# Side-chain swaps in a nanobody against a Vibrio fructose phosphotransferase

The site on this target, a protein-N(pi)-phosphohistidine--D-fructose phosphotransferase from Vibrio, is mostly helical and chemically mixed. Leucines, a methionine and a tyrosine lie among glutamines, arginines and a glutamate, so a binder has to cover nonpolar surface while satisfying the polar groups it buries. All structures and outcomes here are computed predictions, and none comes from an experiment.

Target sequence: MNIVAVTSCISGVAYTYMAAELLEQHCQQRNINVVIETQGAFGSGFTLHDEDIRNADVAVLIADGDIKGFQRFDNCRQIKTDITHFLRNQLPLLKALDEIKGMPANTVKTV

Starting nanobody: QVQLVESGGGLVQAGGSLRLSCAASGFTFSSSFNYWYRQAPGKEREWVAAIFHDGGLKEYADSVKGRFTISRDNAKNTVYLQMNSLKPEDTAVYYCYVVPGGDYWGQGTQVTVSA

Numbering is sequential along each chain, not by an antibody scheme. Target residues are labelled as such, and all others belong to the nanobody.

In the starting model, CDR1 and CDR2 reach target Y15, E21, L22 and the stretch from L87 to Q90, assisted by framework Y37 and W47. CDR3 lies along the target helix from L22 to R30. Each mutant is compared with the baseline, the best design up to that point.

## L57V and P100R

Combining L57V in CDR2 with P100R in CDR3 is expected to hurt greatly. In the baseline, L57 rests on target Y15 and P100 on target Q25. Valine shortens the reach and arginine adds a flexible charge, but the mutant has no reliable placement from which to judge either.

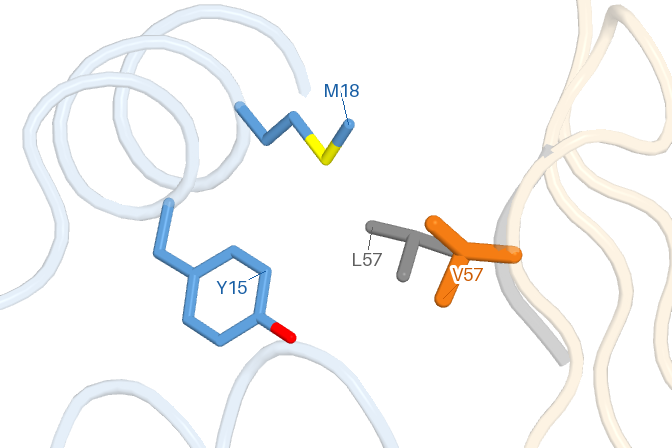
L57V near target Y15 and M18, overlaid on the baseline pose, with the old side chain gray, the new one orange and target residues blue. The close-ups each come from a single predicted structure, whose polar contacts are dashed; some don't hold up in repeat predictions, and the text doesn't count them.

## L57Y and V99Q

The mutant carrying L57Y and V99Q ranks lower. Y57 keeps target Y15 and also reaches L87. In CDR3, Q99 retains valine's contacts with target L22 and H26, touches Q25 and hydrogen-bonds to Q29, while H53 loses its bond to target E21. Placing a polar amide against leucine may cost more than the added contacts return.

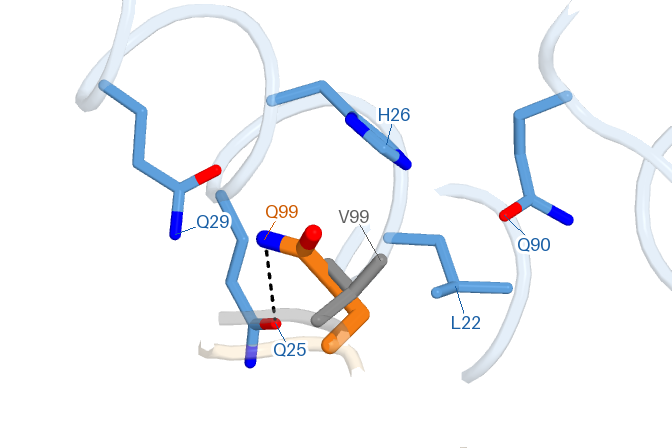
V99Q among target L22, Q25, H26 and Q29.

## F33K and P100N

For F33K with P100N, the predicted effect is strongly negative. The CDR1 ring of F33 lies against target E21 and L22, and P100 against target Q25. Lysine could in principle pair with the glutamate, but it gives up a broad nonpolar face. No dependable complex emerges, leaving the cause uncertain.

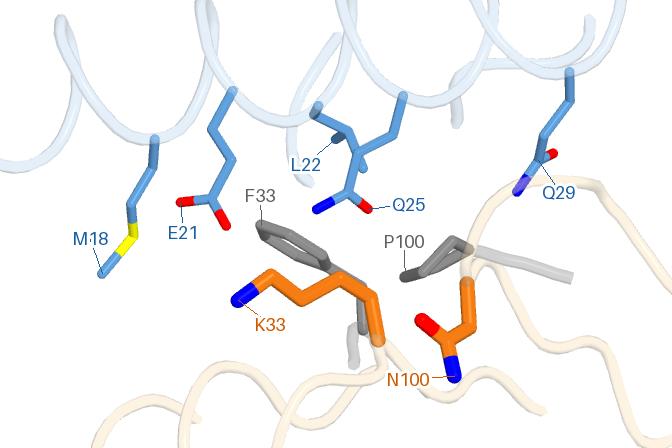
F33K and P100N overlaid on the baseline pose, near target M18, E21, L22, Q25 and Q29.

## F52Y and P100Y

Together, F52Y and P100Y come out ahead in the prediction. In CDR2, Y52 keeps phenylalanine's contact with target L87 and adds M18. Proline's packing on target Q25 gives way to backbone hydrogen bonds from Y100 and G101. D103 gains contact with target H26 and a backbone bond to Q29, while Y97 eases off that histidine. K65 no longer sits near the like charge of target R88.

Removing proline may let CDR3 settle along the helix, although the earlier arginine and asparagine mutants show that removal alone guarantees nothing. Both swaps enter the baseline.

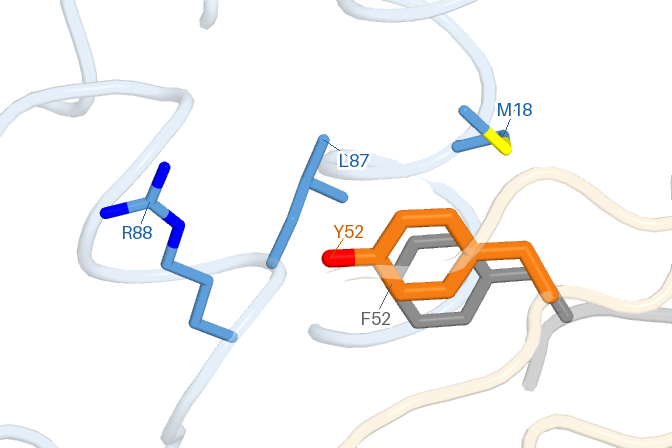
F52Y beside target M18, L87 and R88.

## F29V and D103E

Adding F29V and D103E is expected to help. CDR1 position 29 has no stable target contact with either side chain. E103, like the aspartate before it, packs against target H26, bonds through its backbone to Q29 and forms a salt bridge with R30. The longer acid might reach more comfortably, but the unchanged contacts do not explain the gain. Both swaps are carried forward.

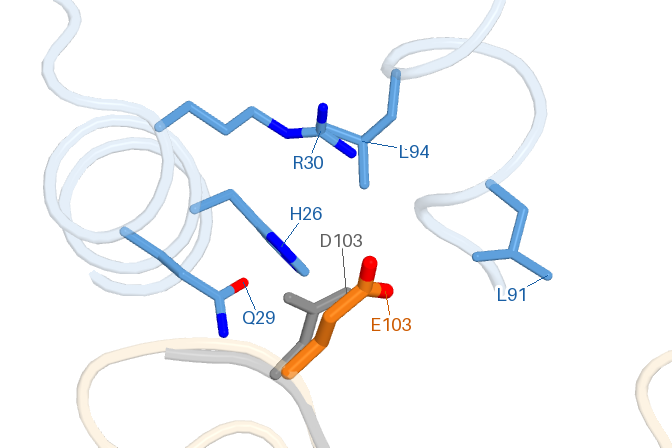
D103E with target H26, Q29, R30, L91 and L94.

## Y52I and Y97F

With Y52I and Y97F, the design comes out behind in the prediction. I52 holds target M18 but loses L87. In CDR3, Y97 only grazes target H26, Q90 and L91, whereas F97 packs on the histidine. E103 also gains a hydrogen bond to target H26 and contact with Q29. Losing the ring at 52 or the hydroxyl at 97 could each contribute.

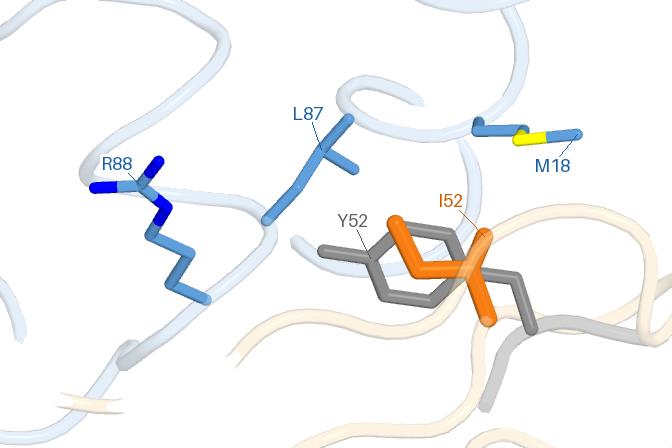
Y52I near target M18, L87 and R88.

## F33H and Y97F

The predicted effect of F33H with Y97F is negative. F33 now covers target M18, E21 and L22; histidine keeps the nonpolar contacts and hydrogen-bonds to the glutamate. F97 merely brushes target H26 and Q90. E103 makes the same gains as in the previous mutant, but L57 leaves target Y15 and Y100 loses its bond to target Q25. The new polar bonds apparently do not compensate, and the recurrence of Y97F casts some suspicion on it.

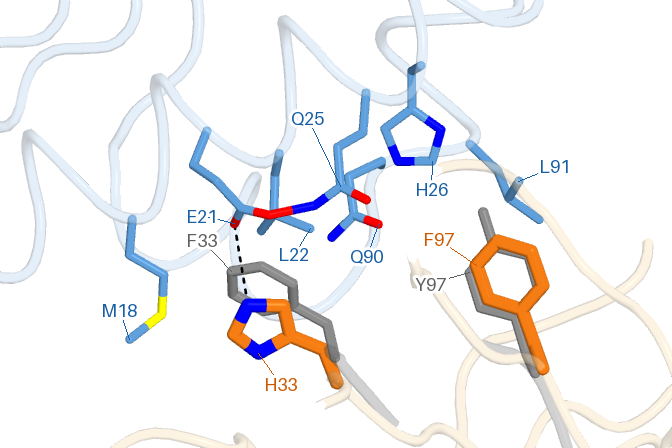
F33H and Y97F with target M18, E21, L22, Q25, H26, Q90 and L91.

## Y35R and G102R

Introducing Y35R and G102R ranks the design far lower, and no credible binding mode is predicted. In the baseline, Y35 of CDR1 packs on target R88 and hydrogen-bonds to Q90 and the L87 backbone. G102 in CDR3 skims target Q25 and Q29. Added positive charge may be unwelcome on a surface already bearing arginines.

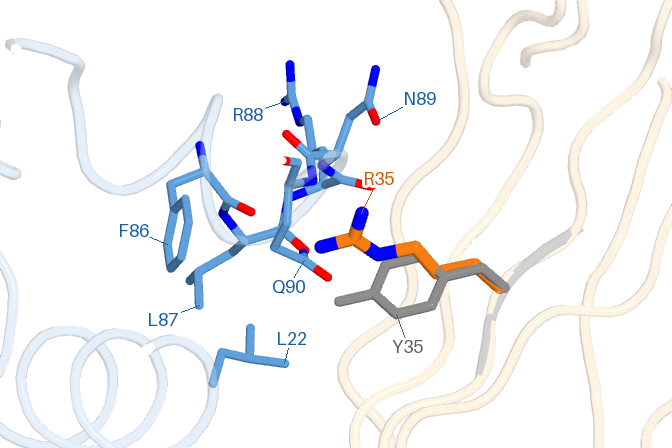
Y35R overlaid on the baseline pose, near target L22, L87, R88 and Q90.

## E59L and G102A

E59L paired with G102A falls far behind in the prediction. E59 in CDR2 packs against target R88 and forms a salt bridge with it, whereas leucine scarcely reaches it. A102 gains contact with target Q29, but Y100 loses its bond to target Q25, and F33 and D54 both leave target M18. The missing charge pair is a likely cause, possibly compounded by a displaced CDR3.

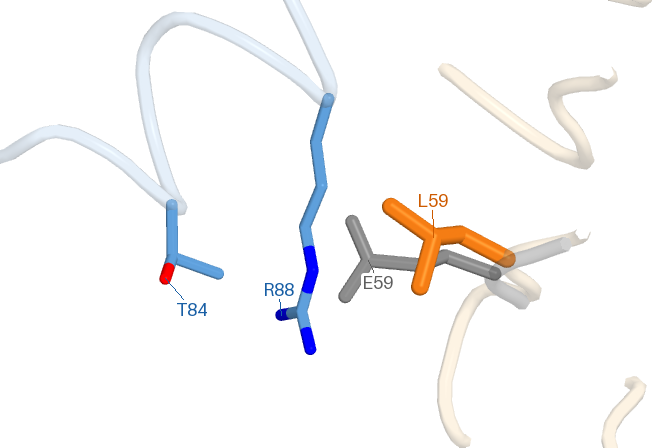
E59L beside target T84 and R88.

## Y35F and V99I

Y35F and V99I are expected to hurt severely, and the mutant cannot be placed with confidence. Phenylalanine lacks the hydroxyl through which Y35 bonds to target Q90 and the L87 backbone. Isoleucine adds bulk where V99 already fits against target L22, Q25 and H26. Both swaps look conservative, yet either could disturb a close fit.

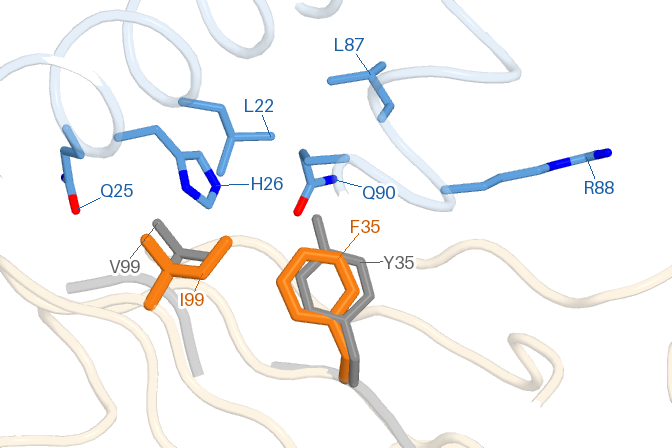
V99I and Y35F with target L22, Q25, H26, L87, R88 and Q90.

## Y35M and V99T

A large negative effect is predicted for Y35M with V99T. Methionine offers neither tyrosine's ring for target R88 nor its hydroxyl for L87 and Q90. Threonine matches valine's shape but brings a polar group toward target L22. Without a trustworthy pose, these explanations remain inferences.

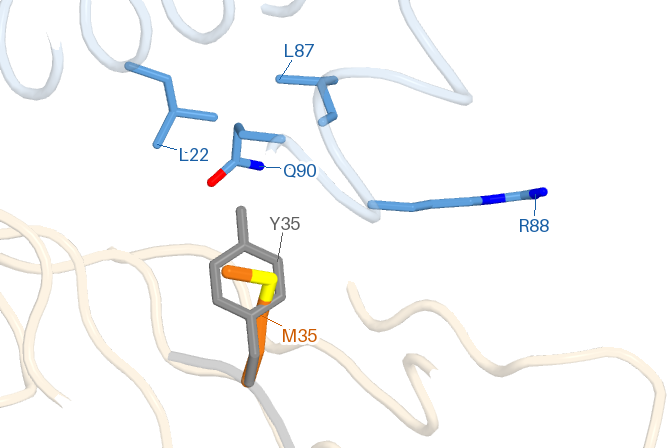
Y35M overlaid on the baseline pose, near target L22, L87, R88 and Q90.

## Y97H and G102L

The Y97H and G102L mutant ranks lower. H97 gives up tyrosine's light touch on target H26, Q90 and L91. L102 packs on target Q29, which glycine only skims, and E103 joins it there, but V99 loses target H26. The loop seems to trade its fit at the histidine for less useful contact farther along the helix.

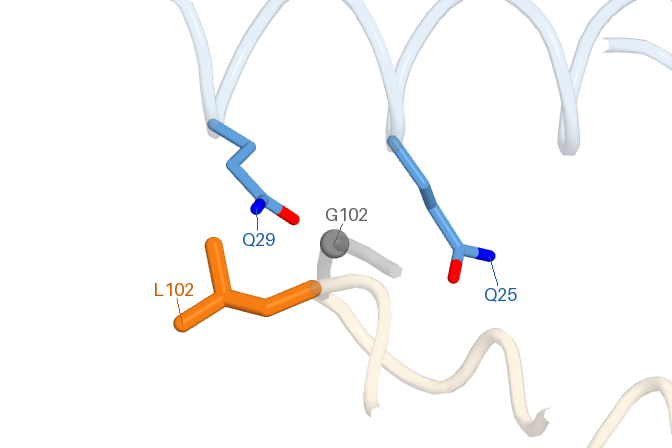
G102L beside target Q25 and Q29.

## L57P and Y97W

Making L57P and Y97W together is expected to hurt. Proline still meets target Y15, and tryptophan turns tyrosine's glancing contacts with target H26, Q90 and L91 into real packing. D54, however, loses target M18. Proline may constrain CDR2 unfavorably, though the contacts alone give no clear explanation.

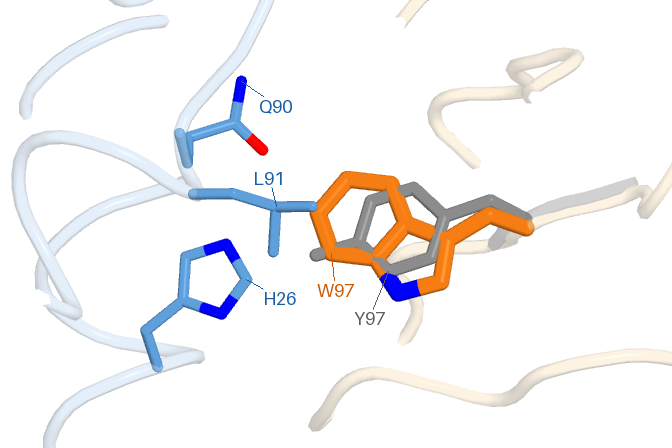
Y97W against target H26, Q90 and L91.

## Y52L and H53G

Y52L with H53G leaves the ranking essentially unchanged. L52 is only loosely in touch with target M18 and L87, glycine drops the hydrogen bond from H53 to target E21, and D54 leaves target M18. These CDR2 contacts may be dispensable, or glycine's flexibility may offset their loss. The baseline stays as it is.

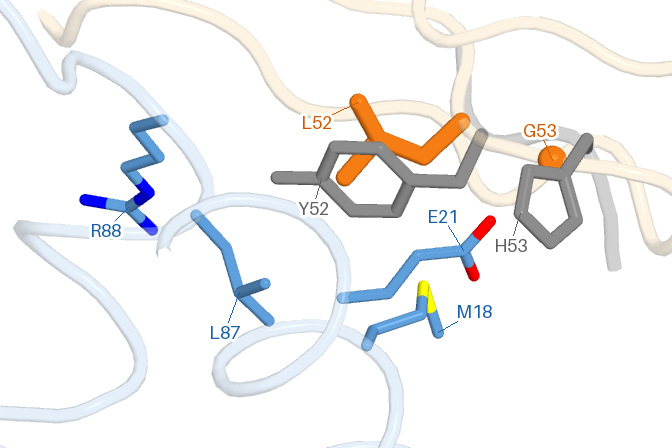
Y52L and H53G near target M18, E21, L87 and R88.

## F33L and D54Y

The prediction puts F33L with D54Y far behind and yields no convincing complex. In the baseline, F33 and D54 both touch target M18, with the ring also covering E21 and L22. Leucine may cover that patch poorly, or a bulky tyrosine in CDR2 may crowd it.

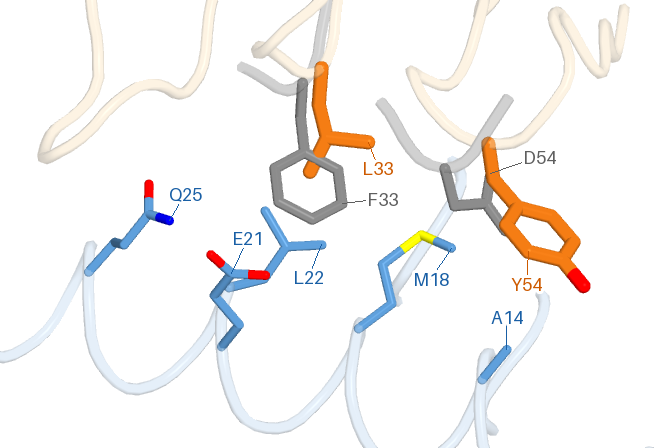
F33L and D54Y overlaid on the baseline pose, near target A14, M18, E21, L22 and Q25.

## Y100W and G101T

Y100W and G101T have a negative predicted effect. Both positions keep their backbone hydrogen bonds to target Q25, so the contacts do not account for the decline. A branched threonine may strain a loop shape that glycine adopts easily.

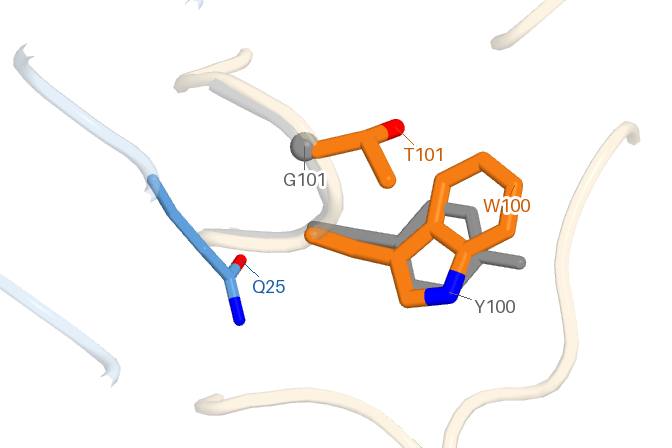
G101T and Y100W beside target Q25.

## Y35F and E59H

The mutant with Y35F and E59H ranks much lower. F35 touches target Q90 but loses tyrosine's hydrogen bonds and its packing on target R88. H59 still lies against that arginine, without glutamate's salt bridge. Both swaps remove polar interactions from the same target segment, which plausibly explains the large drop.

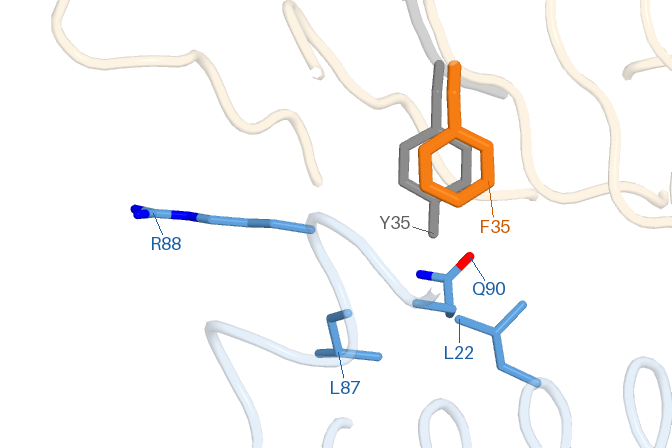
Y35F near target L22, L87, R88 and Q90.

## The resulting design

The best design carries F29V, F52Y, P100Y and D103E. It ranks far higher than the start, and its interface is predicted with confidence.

Final nanobody: QVQLVESGGGLVQAGGSLRLSCAASGFTVSSSFNYWYRQAPGKEREWVAAIYHDGGLKEYADSVKGRFTISRDNAKNTVYLQMNSLKPEDTAVYYCYVVYGGEYWGQGTQVTVSA

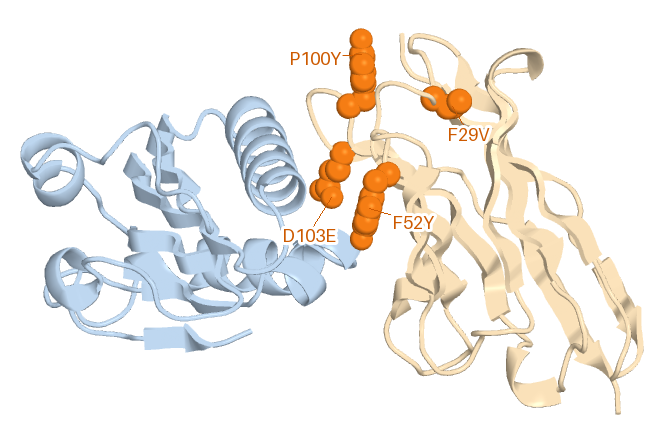
The final complex, with the target pale blue, the nanobody pale orange and side chains that differ from the start as orange spheres.

## What the predictions favor

At target L87 to Q90, the predictions favor a hydrogen-bonding tyrosine at 35 and a glutamate at 59 to pair with target R88. Every mutant altering either ranks far lower, although each also carries a second swap. Framework Y37, W47 and W105 support this region and target L91, but are untested.

Along the target helix from M18 to R30, the preferred pattern is a nonpolar ring at 33, a compact valine at 99, backbone at 100 and 101 free to bond with target Q25, and an acid at 103 facing target R30. Tyrosine at 52, 97 and 100 and leucine at 57 suit the modelled interface, though positions 52 and 53 show some tolerance.

The predictions argue against removing the polar partners of target L87, R88 and Q90, putting polar side chains against target L22, and enlarging the glycines at 101 and 102. Added contact alone is a poor guide, since several mutants gain packing or hydrogen bonds and still rank lower.